# Designing a minibinder against a Bacillus SH3 domain-containing protein

The target is an SH3 domain-containing protein from Bacillus.

Target sequence: MTISLGRVYIQGDNINVRKGPSKNYDVVRQVKKSDTFLVSQKQDGWIELEGNSEWVYDDSSYLQFLENTELDIATINGMGINVRKGPSRNYDVVKQLNKTDEIIKYDVYRVFNGWLNIGENQWIYYNPLYIIYV

Starting minibinder: DKLSPDQIEILERMYKKIIRFYKEGNISQLIEFYNDLGKIIEKADSKAFKEVLIQYKKLIKELYKEVKEKQ

Co-folded model of the target and the binder:
Amino acid sequence: MTISLGRVYIQGDNINVRKGPSKNYDVVRQVKKSDTFLVSQKQDGWIELEGNSEWVYDDSSYLQFLENTELDIATINGMGINVRKGPSRNYDVVKQLNKTDEIIKYDVYRVFNGWLNIGENQWIYYNPLYIIYV
Amino acid sequence: DKLSPDQIEILERMYKKIIRFYKEGNISQLIEFYNDLGKIIEKADSKAFKEVLIQYKKLIKELYKEVKEKQ
Repeated sequence: MTISLGRVYIQGDNINVRKGPSKNYDVVRQVKKSDTFLVSQKQDGWIELEGNSEWVYDDSSYLQFLENTELDIATINGMGINVRKGPSRNYDVVKQLNKTDEIIKYDVYRVFNGWLNIGENQWIYYNPLYIIYV
Repeated sequence: DKLSPDQIEILERMYKKIIRFYKEGNISQLIEFYNDLGKIIEKADSKAFKEVLIQYKKLIKELYKEVKEKQ
């Protein structure tokens, strides 16, 4: 059972992600503008990105943390949209999505490198010609 | 030509997104969203939906100018 404290929107580039909630922990990667994550914990001004013991310093100059649980929505507005197992073109396509007369939409749990996570092992690449992301 | 409940939700979310970027002074995100709206308008079938998006693009231009002048 996973409890989400909210969402964080990354608004700067080269933002350090660390193994733990202080500057004494190693940087494991960087995140950049438009990346979005669910938040699992808060500790000492640090927030944990859900799933992997990844922490960023909560500083409004380069991120916005929203403490509600309302997820962003991806609305399908195109044909032949590949759904992949992970957030790159190197991951297998598991299915395709197509626009229909009825609105088809998905919750977006995280955004990484322009890829929208719409479910477990389900990622679509954001393109405003084919997807309305709000 | 009427807006569906789904279209209204999309428009409300778009407005919130514009205001969020404005409040944070995020010029690059405002510009990116302005361009995204242009692409959505290009493909949209609903006149009522398009007209709101056109007004949102106008709003973004006004807010962008205000953010840039404050920086």

All structures and binding outcomes here come from computation, and none has been measured.

## 1. E24Q

The mutation E24Q, in the binder's first helix, is predicted to strengthen binding. In the starting design, E24 rests against the target's Q64, whereas Q24 hydrogen-bonds to both Q64 and Q11. Glutamine is about the same size as glutamate, but is neutral and can donate hydrogen bonds, so the gain could come from the new bonds or from losing the charge. This variant becomes the reference, the design to which later mutations are applied.

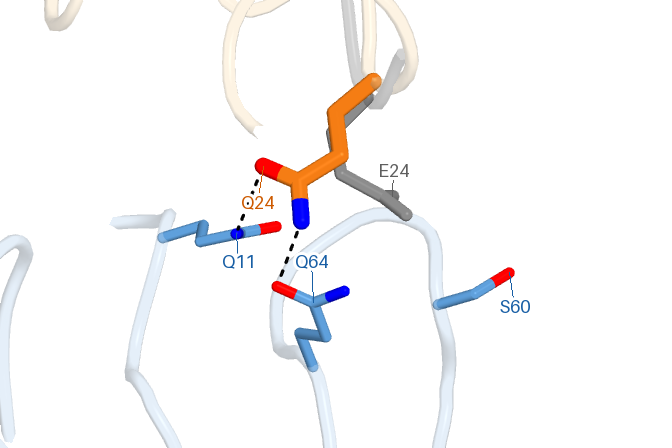
E24Q near the target's Q11 and Q64, with the old side chain in gray, the new one in orange and target residues in blue. Dashes in these pictures mark polar contacts in a single prediction; only those that persist from model to model count as bonds in the text.

## 2. R13F

With R13F, the modelled interaction gets much weaker. R13, in helix 1, forms a salt bridge with the target's E70, hydrogen-bonds to the backbone of L71 and V134, and lies against I73 and V134. Phenylalanine offers nonpolar surface but none of arginine's polar chemistry, which probably explains why the variant has no reliable placement on the target. R13 stays.

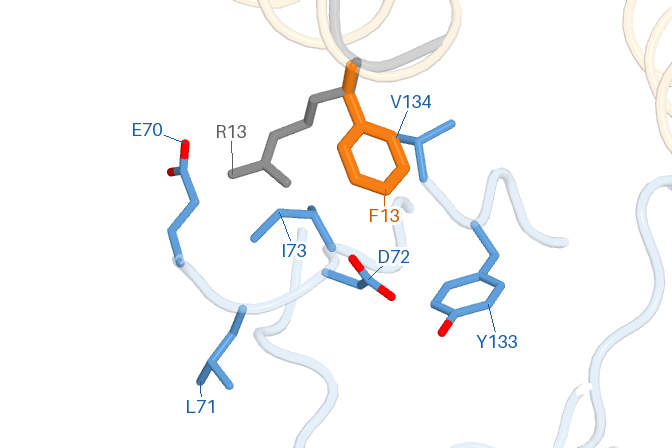
R13F laid onto the earlier design's pose, with target residues including E70, L71, I73 and V134.

## 3. E9I

E9I makes the design far less likely to bind, by the model. E9 sits one helical turn before R13 and pairs with the target's K105. Isoleucine cannot form that salt bridge, and no dependable complex emerges, suggesting that this lysine needs a charged partner here. The mutation is dropped.

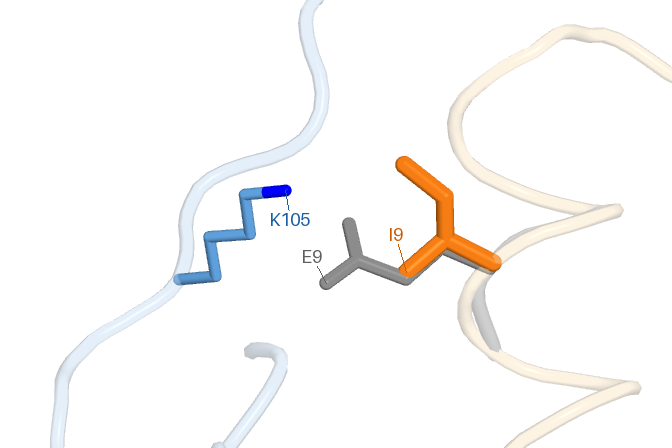
E9I laid onto the earlier design's pose, beside the target's K105.

## 4. M14F

M14F is predicted to weaken binding greatly. In the reference, M14 of helix 1 nestles against V134, the last residue of the target chain; with phenylalanine, the binder's position becomes uncertain. Both side chains are hydrophobic, so shape is the likelier problem: a rigid ring may not fit where flexible methionine does. M14 is retained.

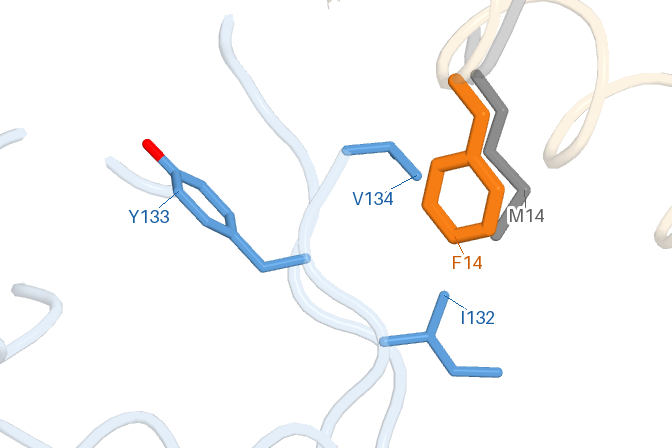
M14F with the target's I132, Y133 and V134.

## 5. R20Q

After R20Q, the modelled interaction is far weaker. R20, further along helix 1, lies against the target's Y9 and Q64. Arginine's length and flat, positive tip suit an aromatic neighbour, and the shorter, neutral glutamine may be unable to reproduce that contact. The variant lacks a convincing binding mode and is set aside.

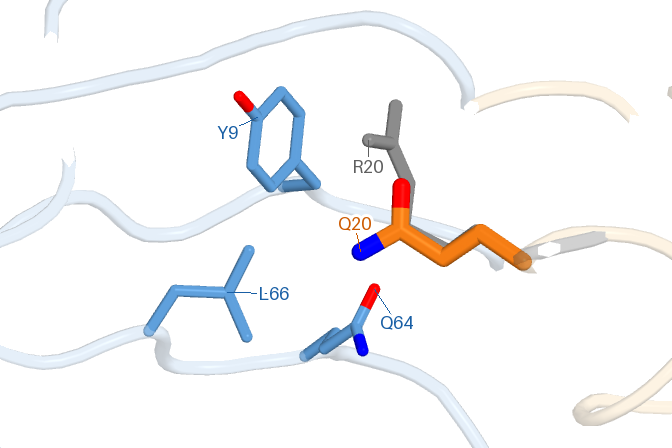
R20Q laid onto the earlier design's pose, near the target's Y9, Q64 and L66.

## 6. K43Y

K43Y, in helix 2, is predicted to weaken binding. K43 touches the target's L129 and hydrogen-bonds to its backbone, while Y43 leans on N77 instead. The bond between binder S28 and target K33 also disappears. The bulky ring seems a poor substitute for a polar group that reaches the L129 backbone, and the reference is unchanged.

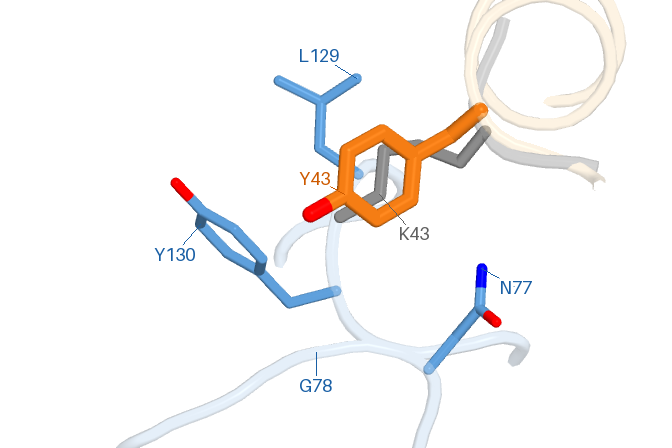
K43Y among the target's N77, G78, L129 and Y130.

## 7. S28Q

S28Q leaves predicted binding about the same. S28, early in helix 2, hydrogen-bonds to the target's K33, but the longer Q28 makes no lasting contact. The neighbouring bond from binder Q29 to target S34 goes too. These bonds apparently contribute little, since losing them carries no clear cost. The reference keeps serine.

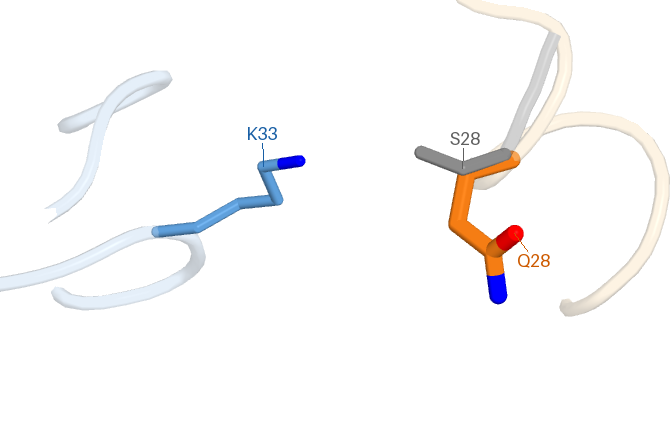
S28Q beside the target's K33.

## 8. K39W

With K39W, the modelled interaction is essentially unchanged. Lysine and tryptophan at this helix 2 position both cover the target's P128 and L129, although the variant loses the bond from binder S28 to target K33. The loop probably needs only some nonpolar surface, which lysine's carbon chain already supplies. The mutation is not carried forward.

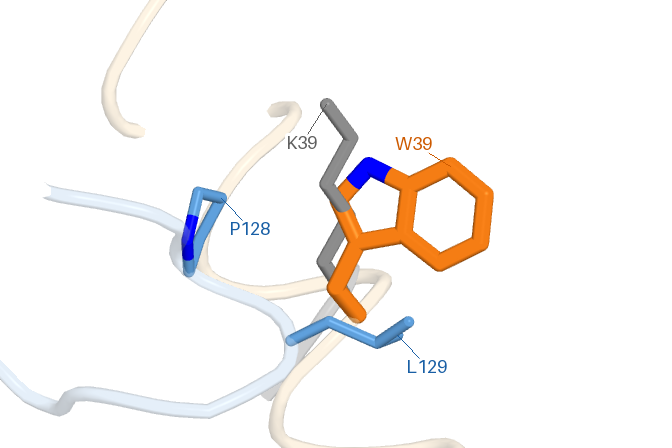
K39W next to the target's P128 and L129.

## 9. D6E

D6E is predicted to weaken binding sharply. D6, near the start of helix 1, touches the target's I103 and joins binder E9 in pairing with K105. Glutamate keeps the charge and adds only a methylene group, yet the model cannot place the variant with confidence. The position of the carboxylate therefore seems to matter, and D6 stays.

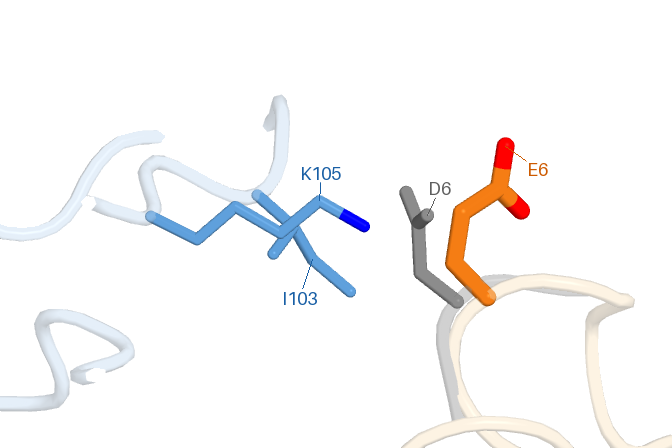
D6E laid onto the earlier design's pose, with the target's I103 and K105.

## 10. I40D

By the model, I40D leaves the design much less likely to bind. I40, in helix 2, makes a hydrophobic contact with the target's I132. Aspartate puts a charge against that nonpolar side chain, where shedding water would be costly. This plausibly accounts for the absence of a well-defined complex, and isoleucine is kept.

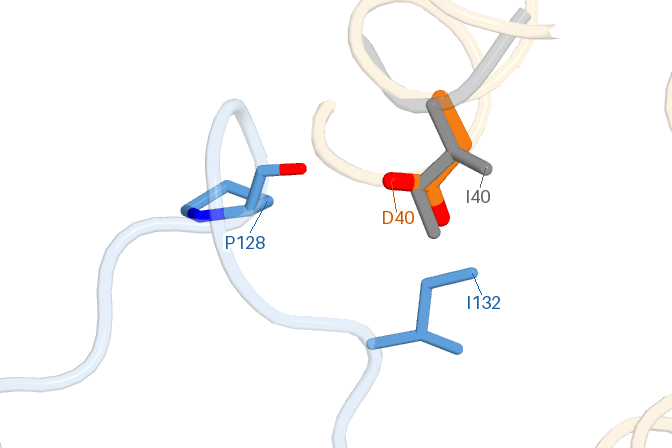
I40D laid onto the earlier design's pose, near the target's P128 and I132.

## 11. D36E

When D36E is introduced, the modelled interaction gets much weaker. D36, in the middle of helix 2, hydrogen-bonds to the target's Y126 and fits against both Y126 and P128. The variant has no trustworthy docked arrangement. As at binder position 6, the same charge on a longer side chain is not enough, perhaps because it overshoots its partner. D36 remains.

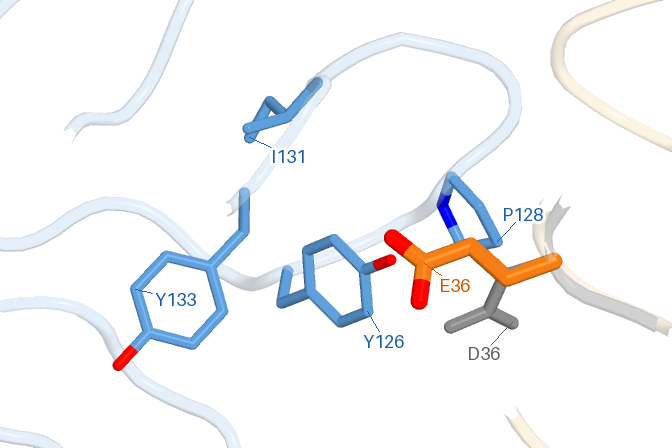
D36E laid onto the earlier design's pose, with target residues including Y126 and P128.

## 12. K43N and V52A

Together, K43N and V52A are predicted to strengthen binding. N43 gives up lysine's packing against the target's L129 but keeps the hydrogen bond to its backbone, which tyrosine lost. Binder position 52, in helix 3, has no persistent target contact as valine or alanine. The bonds from binder S28 and Q29 to target K33 and S34 disappear.

These contacts do not explain the gain, and neither mutation is tested alone, so neither can take the credit. Both enter the new reference.

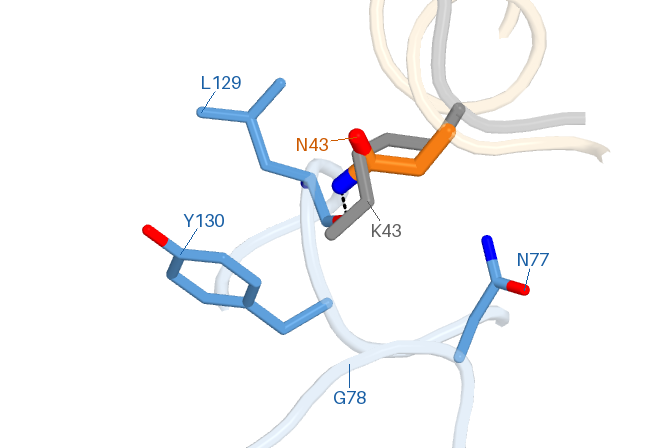
K43N among the target's N77, G78, L129 and Y130.

## 13. E9V and R20Y

Combining E9V and R20Y makes binding far less likely, by the model. In the reference, E9 pairs with the target's K105, while R20 contacts Y9 and Q64 and now also hydrogen-bonds to Q64. Valine cannot make the salt bridge, tyrosine lacks arginine's charge and flexibility, and no reliable complex is found. Given the E9I result, E9V alone might cause this, so the effect of tyrosine remains unknown. Neither mutation is kept.

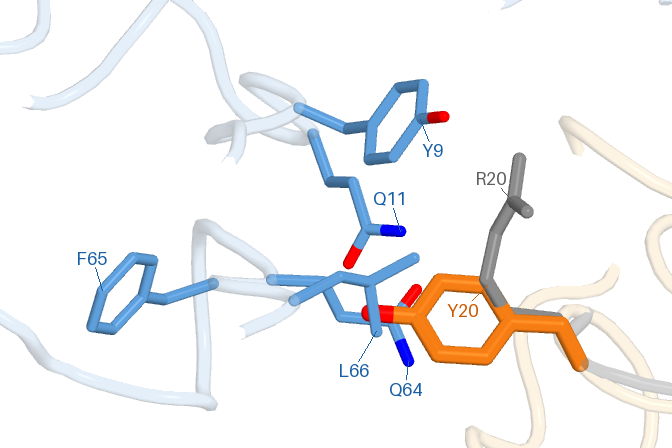
R20Y laid onto the earlier design's pose, with target residues including Y9, Q11 and Q64.

## 14. Q24E

Q24E, which restores the starting residue, is predicted to weaken binding substantially. Q24 hydrogen-bonds to the target's Q11 and Q64 and rests against Q64. E24 holds no stable contact, and binder R20 also loses its packing against Q64. As in the first variant, this site appears to prefer the neutral amide to the carboxylate. The reference keeps Q24.

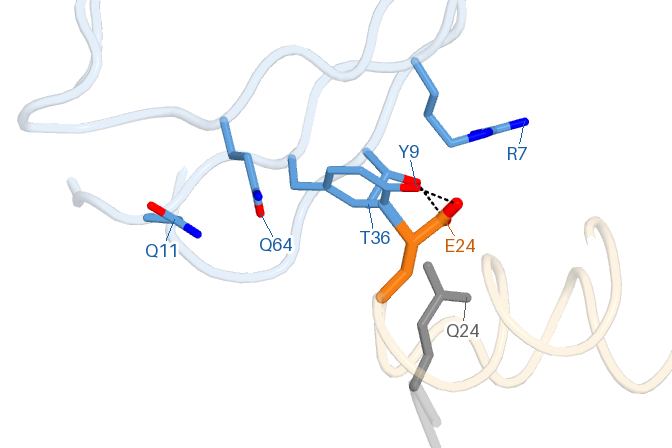
Q24E with target residues including Y9, Q11 and Q64.

## 15. E32Y

With E32Y, the modelled interaction gets weaker. E32, in helix 2, only grazes the target's S34, and tyrosine finds no consistent partner. Elsewhere, binder Q24 stops resting against target Q64. The effect may be indirect, since the local contacts say little about its cause. E32 stays.

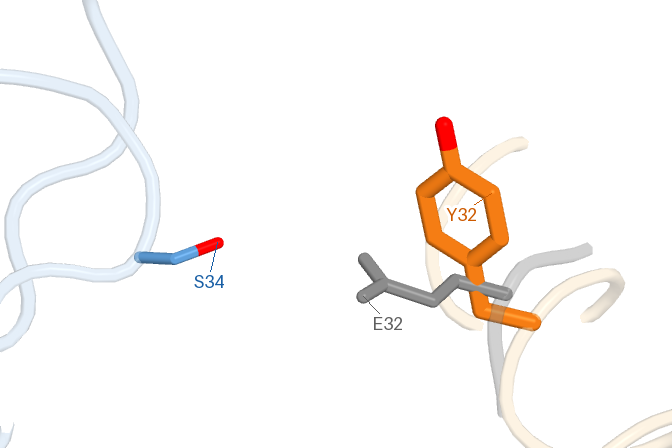
E32Y near the target's S34.

## 16. Q24A

Q24A is predicted to strengthen binding. Alanine cannot make glutamine's hydrogen bonds to the target's Q11 and Q64, and only brushes those residues. Binder S28 and Q29 regain their bonds to target K33 and S34. Meanwhile, binder R13 loses its bond to the backbone of target V134, and binder F49 loses contact with target I132.

Glutamine's hydrogen bonds are evidently dispensable. Since glutamine outperforms glutamate and alanine outperforms glutamine, a consistent reading is that negative charge is unfavorable here and that a small side chain lets the binder settle more easily. This variant becomes the reference.

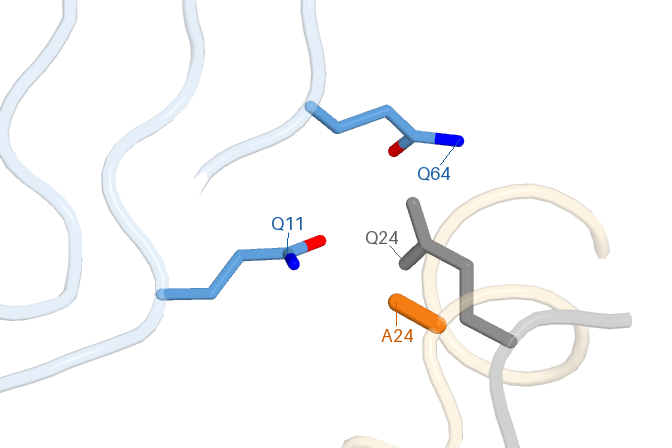
Q24A beside the target's Q11 and Q64.

## What this target wants from a binder

The best design overall carries E24A, K43N and V52A. Its modelled interface is confident, and it is predicted to bind far more strongly than the starting design.

Final sequence: DKLSPDQIEILERMYKKIIRFYKAGNISQLIEFYNDLGKIIENADSKAFKEALIQYKKLIKELYKEVKEKQ

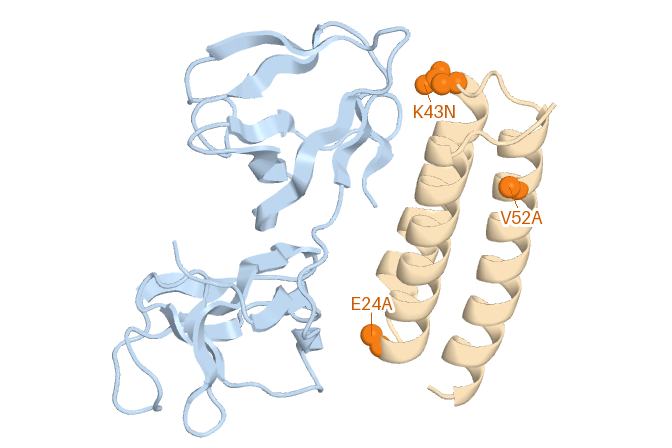
The whole final complex, with the target in pale blue, the binder in pale orange and side chains that differ from the start as orange spheres.

On binder helix 1, the predictions favor aspartate at 6 and glutamate at 9 facing the target's K105, and arginine at 13 for target E70 and the L71 backbone. They also favor flexible methionine at 14 against target V134 and arginine at 20 along target Y9 and Q64. Position 24 does best when small and neutral. Binder K17 bonds to the backbone of target Y133, though its importance is untested.

On helix 2, they favor a short aspartate at 36 for target Y126 and P128, hydrophobic isoleucine at 40 for target I132, and a polar side chain at 43 that reaches the target's L129 backbone. Asparagine serves there, with its benefit seen only alongside V52A. Binder positions 28 and 39 tolerate the substitutions tried.

The predictions argue against lengthening binder D6 or D36, making E9 nonpolar, shortening R20 to glutamine, placing negative charge at 24 or 40, and introducing aromatic rings at 13, 14, 32 or 43. Fit and charge appear to matter more than added bulk or extra hydrogen bonds.